# Tuning a nanobody against an Oscillospiraceae endonuclease

Our target is a predicted endonuclease from unclassified Oscillospiraceae, or possibly one domain of it: MTDKRRTGNIAEQAVVDAMTSKGFQLITRNYNVHNVGEIDIAMRKGDTVYIIEVKSRLSGNPYQSSCEAVLGSKRRKVINTTKYLLRHYGLEEYDVIFLAGCVTHNKSGLVQKIEIIPFE

Our starting nanobody, numbered sequentially along its chain: QVQLVEYGGGSVQAGGYLRLSCVASGSTFSKYNFGWYRQAPGKERELVASITVGDFTYYADSVKGRFTISRDNAKNTVYLQMNSLKPEDTAVYYCAARRYTSLGKDYWGQGTQVTVSS

Structure prediction before any mutation:
Amino acid sequence: MTDKRRTGNIAEQAVVDAMTSKGFQLITRNYNVHNVGEIDIAMRKGDTVYIIEVKSRLSGNPYQSSCEAVLGSKRRKVINTTKYLLRHYGLEEYDVIFLAGCVTHNKSGLVQKIEIIPFE
Amino acid sequence: QVQLVEYGGGSVQAGGYLRLSCVASGSTFSKYNFGWYRQAPGKERELVASITVGDFTYYADSVKGRFTISRDNAKNTVYLQMNSLKPEDTAVYYCAARRYTSLGKDYWGQGTQVTVSS
């Protein structure tokens, strides 16, 4: 497993763990629809589905883009893929919240901070 | 349908503080996402802070660290605590409610004036 792939997997798991500790239930990870798009994490709590795009960033790098950075073009793909996910899991009647999961890590890959913010 | 009424606006000197309240009536409050927007004369309305179902929050860069949004489902009220106020915070502040459903309808209050003098 490459360092980039391992770091990405760690970041996604950190977001899942943080949300789970607050009572959210995992629906799926890395949900992919061929020729439509991908969703990093889908969680639920009550009658609401939370769609989370994970971003990793290095601690102390002033040139990194902000966590809520430009999701315009990717937003359409995320919304379209979400429609398939909701149908797949029988959740078409649920409300949807779109979030960015911002994970800051150090050079060794240790997670320093997790911020979860809306981008809708 | 939801009706929103803002309270707590007024005039303060720079460095002061205000707490805005947005009282909602009508439909189920706990199912809505809420936002505070502001509009100064001659400027476009801008999102200041928002809070989702599930209590995820967003703040505009211009207010981070100074403003705090919160909600009280028991009182059907959304708050905006505004600290360290600056003259550039002068605007009409609006509360908005949105539920991400097929209708996509936004509900808006009438607004409350905030004036910060130097």
């Amino acid at each position: 497993m490459t360092d980039k792939r391992r770091t990405g997997n760690i970041a996604e798991q950190a977001v899942v763990d943080a949300m789970t500790s607050k009572g959210f239930q995992l629906i799926t990870r890395n949900y992919n629809v061929h020729n439509v798009g991908e969703i990093d994490i889908a969680m639920r709590k009550g009658d609401t589905v939370y769609i989370i795009e994970v971003k990793s960033r290095l601690s102390g790098n002033p040139y990194q883009s902000s966590c809520e950075a430009v999701l315009g073009s990717k937003r359409r793909k995320v919304i379209n893929t979400t429609k398939y996910l909701l149908r797949h899991y029988g959740l078409e009647e649920y409300d949807v919240i779109f979030l960015a999961g911002c994970v800051t890590h150090n050079k060794s890959g240790l997670v320093q901070k997790i911020e979860i913010i809306p981008f809708e | 349908q939801v009706q929103l009424v803002e309270y707590g606006g007024g005039s303060v000197q720079a460095g002061g503080y205000l707490r805005l309240s947005c009282v909602a009536s009508g439909s189920t409050f706990s199912k809505y996402n809420f936002g505070w927007y502001r509009q100064a004369p001659g400027k476009e309305r801008e999102l200041v802070a928002s809070i989702t179902v599930g209590d995820f929050t967003y703040y505009a860069d211009s207010v981070k660290g100074r403003f705090t949004i919160s909600r009280d489902n028991a009182k059907n009220t959304v708050y905006l605590q505004m600290n360290s106020l600056k003259p550039e915070d002068t605007a009409v502040y609006y509360c908005a409610a949105r539920r991400y459903t097929s209708l996509g309808k936004d509900y808006w209050g009438q607004g409350t004036q905030v004036t910060v003098s130097s």

Every structure and binding outcome here is a prediction from modeled complexes, and nothing is measured.

## 1. S50->H and Y58->I

With S50->H and Y58->I, the predicted interface is far worse than that of our starting design, and no reliable pose emerges. Both CDR2 residues originally meet the target's P118: S50 brushes it and Y58 rests against it. Histidine may crowd that spot, or isoleucine may replace the flat ring poorly; this mutant can't separate the two.

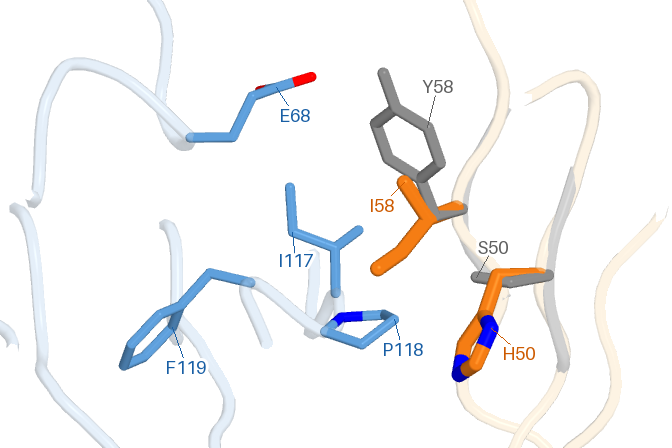
Y58->I and S50->H, overlaid on the earlier pose near target E68, I117, P118 and F119, with old side chains gray, new ones orange and target residues blue. Dashes in these pictures mark polar contacts in a single prediction; the discussion ignores those that don't recur across predictions.

## 2. N33->T

With N33->T in place, the binder is predicted to outperform the best design so far. This CDR1 position only grazes the target's I97, before and after, but the binder's V53 now packs against I97 too. Perhaps the less polar threonine suits that hydrophobic neighborhood. We keep it.

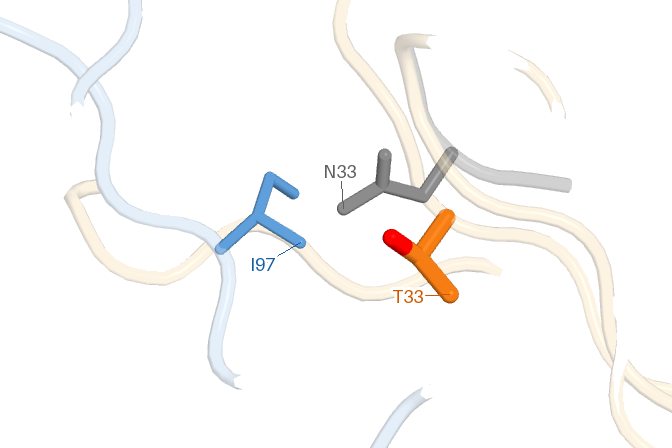
N33->T beside target I97.

## 3. T52->I, V53->M and F56->L

With T52->I, V53->M and F56->L, predicted binding weakens sharply and the pose becomes uncertain. Look at what these CDR2 residues normally touch. T52 lies against target I97 and P118, V53 against I97, and F56 against M19, F24, Y50, L99 and I116. All three replacements are hydrophobic, so shape probably matters as well as greasiness. We discard them.

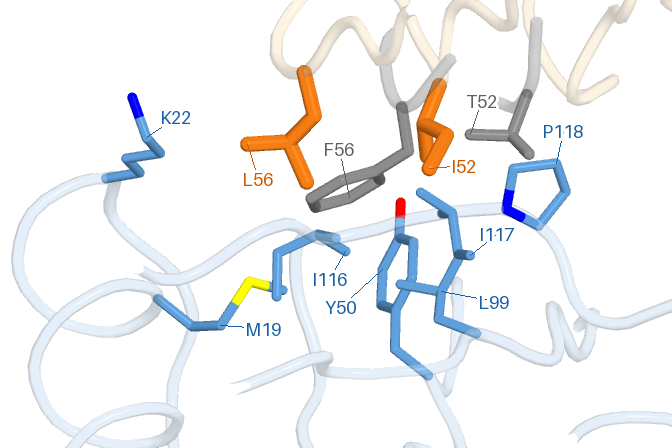
F56->L and T52->I among target M19, Y50, L99, I116 and P118.

## 4. F56->A, Y58->F and T101->V

Computationally, the mutant carrying F56->A, Y58->F and T101->V binds far less favorably than the best design so far, with no trustworthy placement. Alanine can hardly fill the hydrophobic patch that F56 covers, making it the natural suspect. But we also remove hydroxyls from Y58, at target P118, and from CDR3's T101, at the edge of target D95.

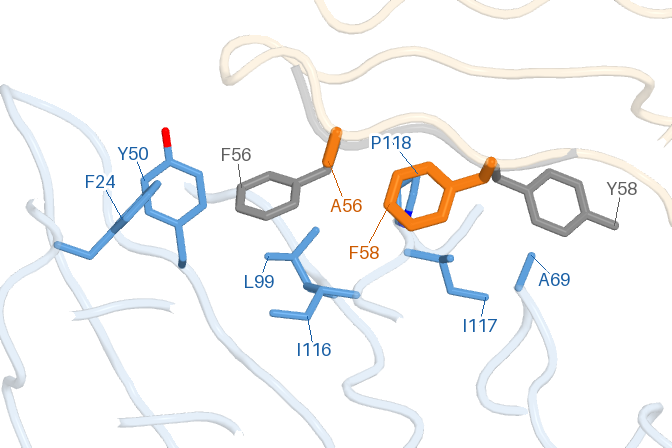
F56->A and Y58->F, overlaid on the earlier pose near target F24, Y50, L99, I116 and P118.

## 5. S50->Q, G54->R and R99->P

Introduced together, S50->Q, G54->R and R99->P are a major setback for predicted binding, again leaving the pose unresolved. The binder's R99 normally forms a salt bridge with target D95, which proline cannot do. We also enlarge two small residues, S50 by target P118 and G54 by target Y50. Any of these could be responsible.

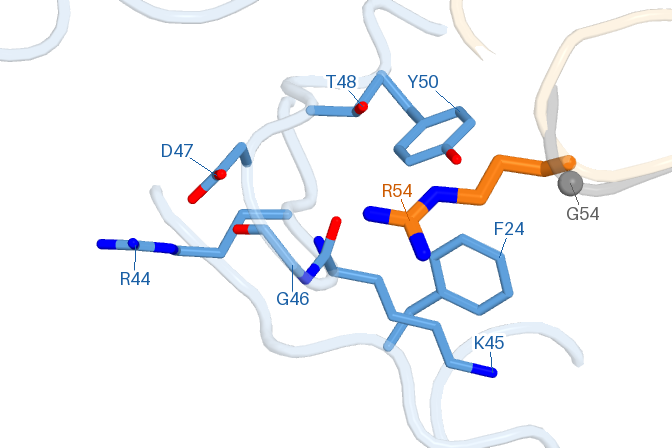
G54->R, overlaid on the earlier pose near target F24, D47, T48 and Y50.

## 6. S102->R

The modeled interface with S102->R is likely worse than that of the best design so far. This CDR3 serine has no lasting contact, and the arginine only just reaches target E92. A positive charge near a glutamate sounds attractive, but no salt bridge forms here. The contacts don't explain the loss, and serine stays.

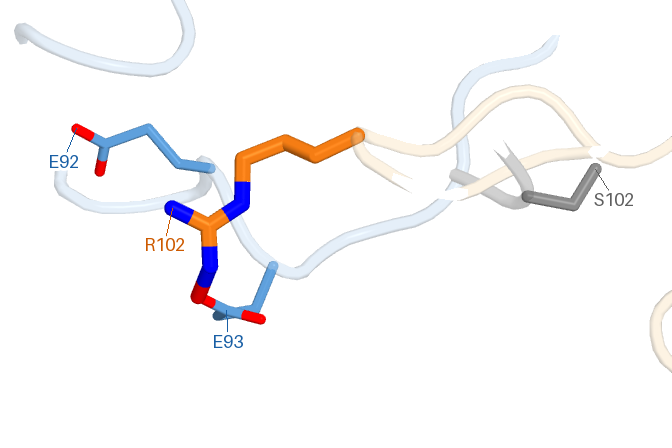
S102->R near target E92 and E93, with the old binder overlaid on the new pose.

## 7. V53->P and Y100->F

With V53->P and Y100->F in place, the binder is predicted to match the best design so far. Proline packs against target I97 as valine does, and phenylalanine keeps the tyrosine's contacts with target V96 and F98. That suggests the ring matters more than its hydroxyl at CDR3 position 100. We adopt neither swap.

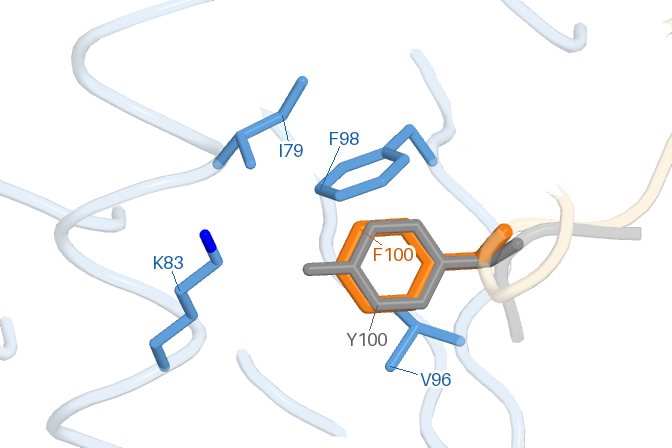
Y100->F beside target I79, K83, V96 and F98.

## 8. T57->Y and G104->L

With T57->Y and G104->L, predicted binding improves, and we carry both forward. Notice how little either touches. Position 57 in CDR2 still skims target I116, I117 and P118, while 104 in CDR3 makes no persistent contact.

The gains appear elsewhere: the binder's Y100 forms a backbone-to-backbone hydrogen bond with target V96, and its T101 packs against target D95. The swaps may help seat CDR3, though we can't credit either alone.

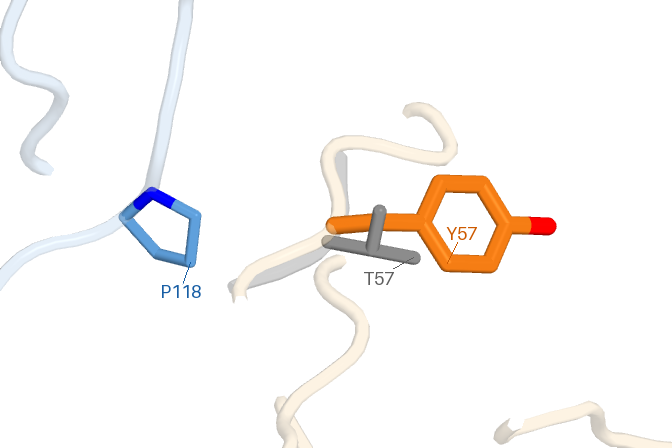
T57->Y next to target P118.

## 9. S50->G, Y57->F and Y100->F

In the models, the mutant carrying S50->G, Y57->F and Y100->F binds less favorably than the best design so far, so we drop it. F57 keeps its light contacts, and F100 retains both the backbone bond and the packing against target I79, V96 and F98. Glycine, however, loses touch with target P118.

Nearby, the binder's Y58 moves from target E68 to I117, and its D61 gains a hydrogen bond to target S66. Removing the serine side chain may unsettle this edge.

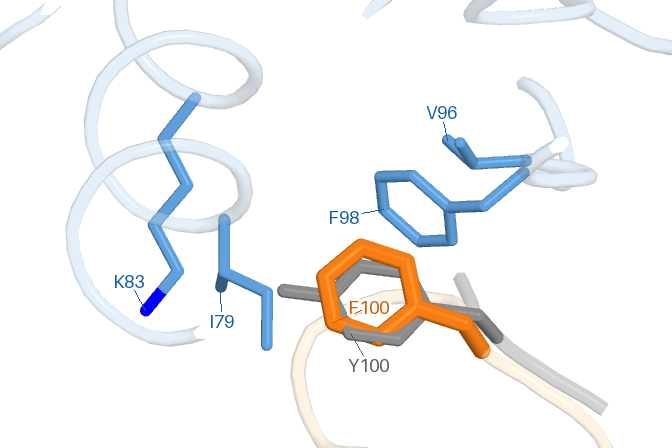
Y100->F with target I79, K83, V96 and F98.

## 10. T101->S

Introduced into this binder, T101->S is a neutral change for predicted binding. Serine sits against target D95 just as threonine does, so the methyl group seems dispensable. We stay with threonine.

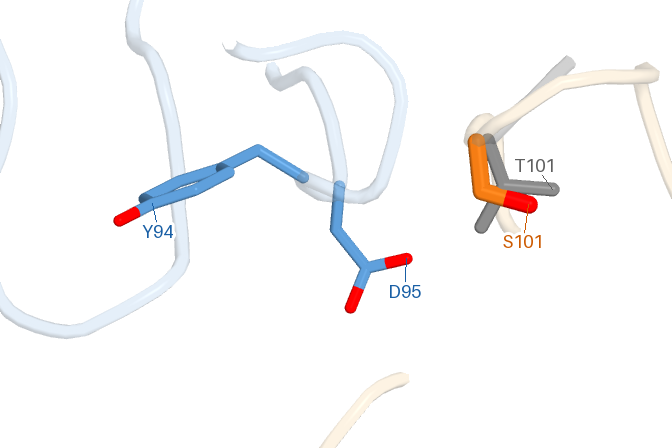
T101->S beside target Y94 and D95.

## 11. F56->Y

With F56->Y, the predicted interface is far worse than that of the best design so far. And we add only a hydroxyl! The ring still meets target L99 and I116, but loses M19, F24 and Y50. The likely reading is a snug hydrophobic pocket that accommodates a polar tip poorly. Phenylalanine stays.

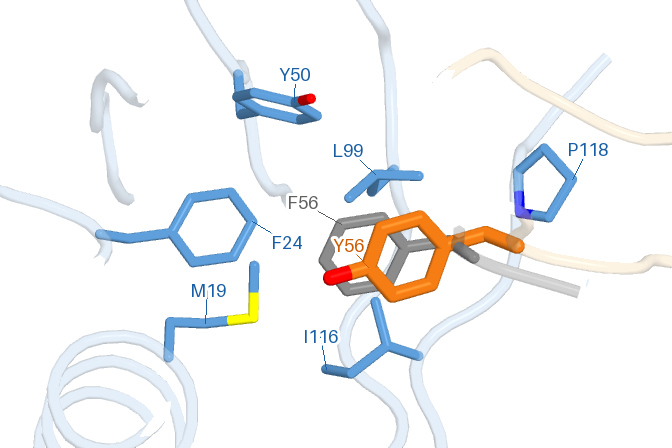
F56->Y among target M19, F24, Y50, L99 and I116.

## 12. S50->L

With S50->L in place, the modeled binder performs about as well as the best design so far. Leucine turns a glancing contact with target P118 into real packing, without a clear benefit. So bulk alone is unlikely to explain the earlier histidine and glutamine mutants. We keep serine.

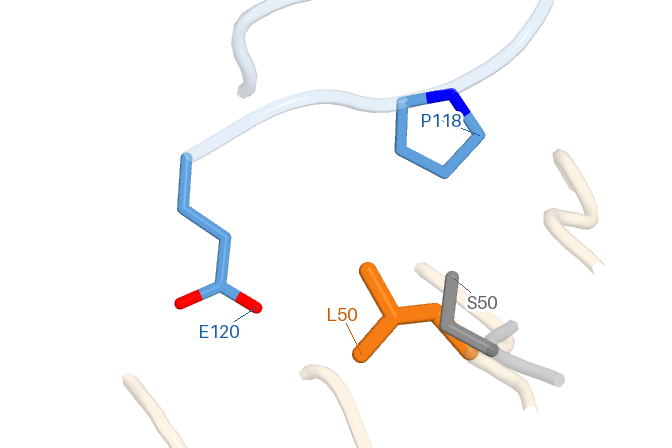
S50->L near target P118 and E120.

## 13. Y58->N

With Y58->N, predicted binding holds steady. Tyrosine lies against target E68 and P118; asparagine packs against I117 and P118 and hydrogen-bonds to the P118 backbone. That bond may compensate for the missing ring. We retain tyrosine, though an aromatic residue seems optional here.

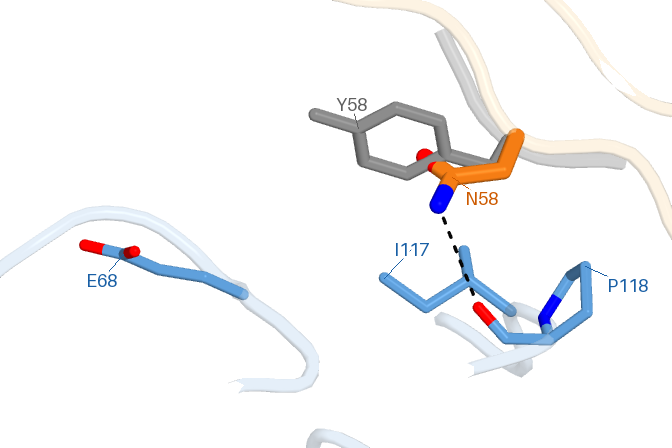
Y58->N near target E68, I117 and P118.

## 14. V53->T, G54->K and Y58->V

Computationally, the mutant carrying V53->T, G54->K and Y58->V binds much less favorably than the best design so far, and its pose shifts. Position 53 loses its backbone hydrogen bond to target Y50 and most of its contact with I97. Lysine presses against both of those residues, while V58 trades target E68 for I117.

The binder's Y100 loses its backbone bond, and T101 leaves target D95. New contacts, including a salt bridge from binder D106 to target R75, apparently don't compensate. We reject the set.

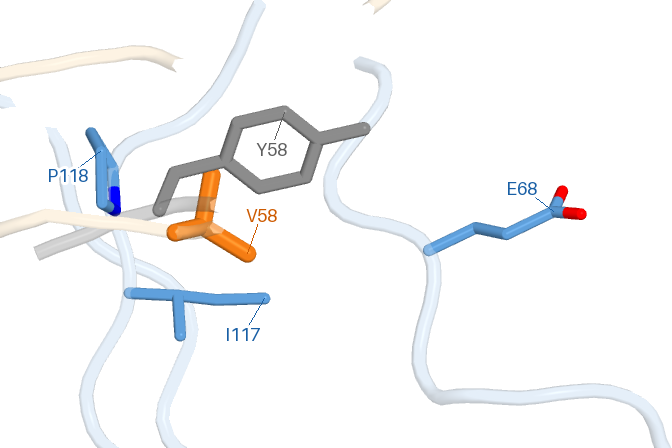
Y58->V near target E68, I117 and P118.

## 15. Y57->F

On its own, Y57->F is neutral for predicted binding, so tyrosine remains. Either ring just brushes target I116, I117 and P118. Think back to mutant 9: both its phenylalanine swaps have now been tolerated elsewhere, which points toward S50->G or the combination.

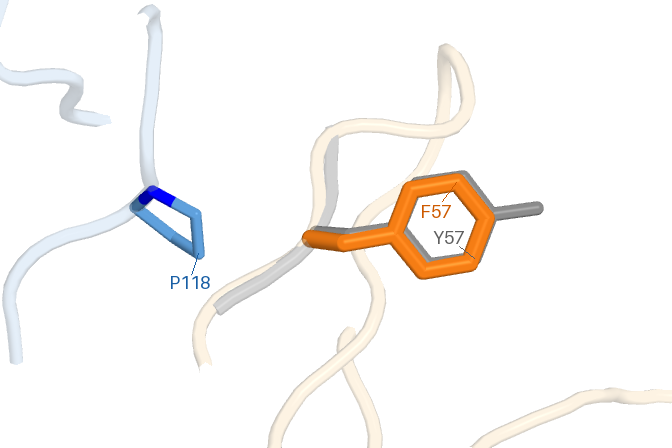
Y57->F next to target P118.

## 16. T33->S, T101->R and S102->R

With T33->S, T101->R and S102->R, the modeled interface is likely better than that of the best design so far. We keep all three. S33 still grazes target I97. R101 preserves the packing against target D95 and reaches E93, adding packing, a salt bridge and a hydrogen bond to its backbone. R102 also pairs with E93, while the binder's K31 loses its salt bridge to D95.

Remember that S102->R alone was predicted to hurt an earlier design. Here it finds a charged partner, so its value may depend on its neighbors.

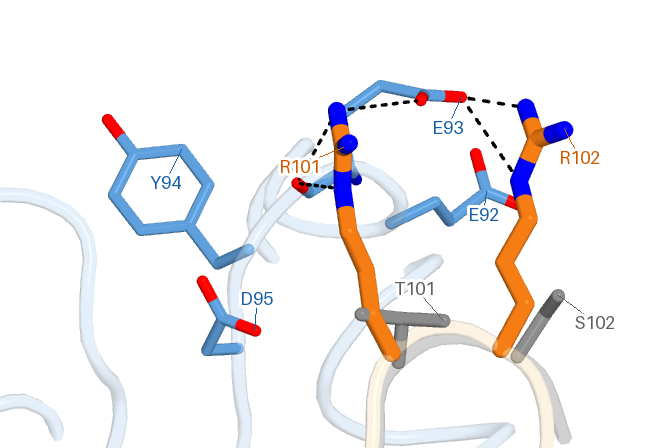
T101->R and S102->R beside target E92, E93, Y94 and D95.

## 17. V53->P, G54->L and R101->S

With V53->P, G54->L and R101->S in place, the binder is predicted to equal the best design so far. Proline maintains contact with target I97, leucine packs against F24, and serine exchanges the E93 interactions for a hydrogen bond to D95. The binder's Y58 gains target A69, while F56 loses target Y50. Gains and losses may cancel, but R101 looks replaceable in this setting. We take none forward.

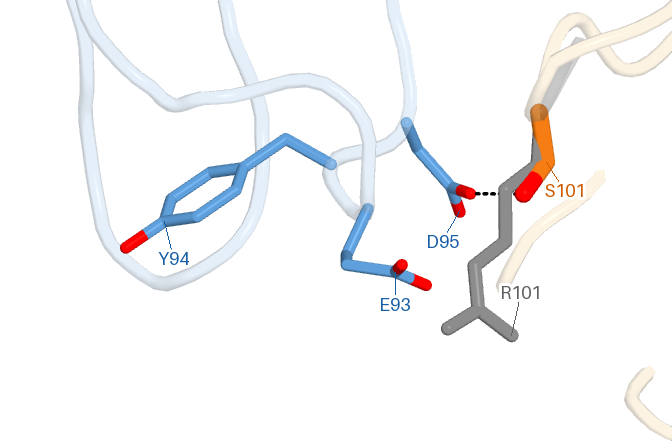
R101->S near target E93, Y94 and D95.

## 18. G54->I

With G54->I, predicted binding weakens. Isoleucine packs against target F24 and Y50, which glycine only brushes. But the binder's V53 loses target I97, and F56 loses target Y50. The branched side chain may nudge its neighbors out of place, so glycine stays.

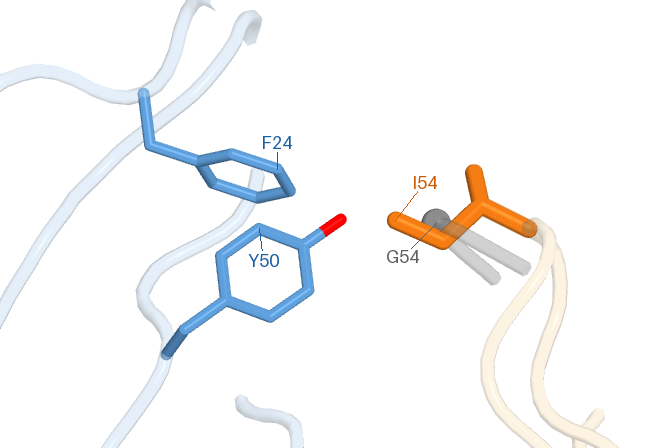
G54->I beside target F24 and Y50.

## What this target asks of a binder

Our best design overall is mutant 16: QVQLVEYGGGSVQAGGYLRLSCVASGSTFSKYSFGWYRQAPGKERELVASITVGDFYYYADSVKGRFTISRDNAKNTVYLQMNSLKPEDTAVYYCAARRYRRLLKDYWGQGTQVTVSS

It carries N33->S, T57->Y, T101->R, S102->R and G104->L. It is predicted to bind far better than the start, with a confidently modeled interface.

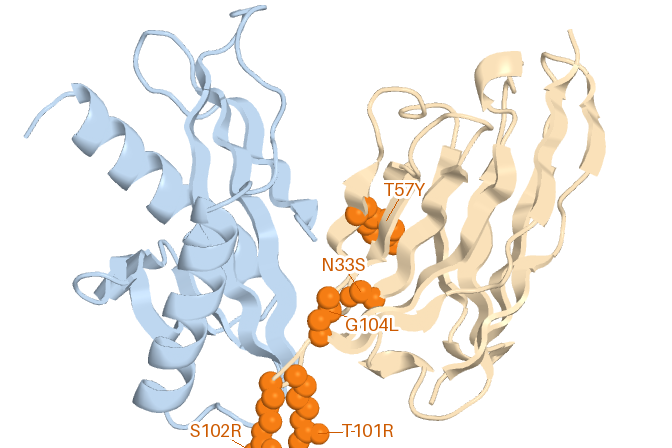
The whole final complex, with the target pale blue, the binder pale orange and side chains that differ from the start as orange spheres.

So what do the predictions favor? In CDR2, they favor phenylalanine at 56, set among target M19, F24, Y50, L99 and I116. Beside it, T52 and a compact nonpolar residue at 53 cover target I97. Position 58 meets target P118 with either tyrosine or asparagine.

In CDR3, they favor an aromatic ring at 100 against target I79, V96 and F98, with a backbone hydrogen bond to V96. Around it, positive side chains meet acidic ones: binder R98 pairs with target E120, R99 with D95, and R101 and R102 with E93. A small hydroxyl-bearing residue at 33, a ring at 57 and leucine at 104 accompany predicted gains, perhaps indirectly.

The models argue against tyrosine at 56, and every mutant lacking that phenylalanine fares far worse. They also suggest caution with glycine at 50, with adding arginine at 102 alone, and with enlarging 54, where only leucine is tolerated, alongside other swaps. Above all, they favor new contacts that leave the existing CDR2 packing and CDR3 backbone bond in place.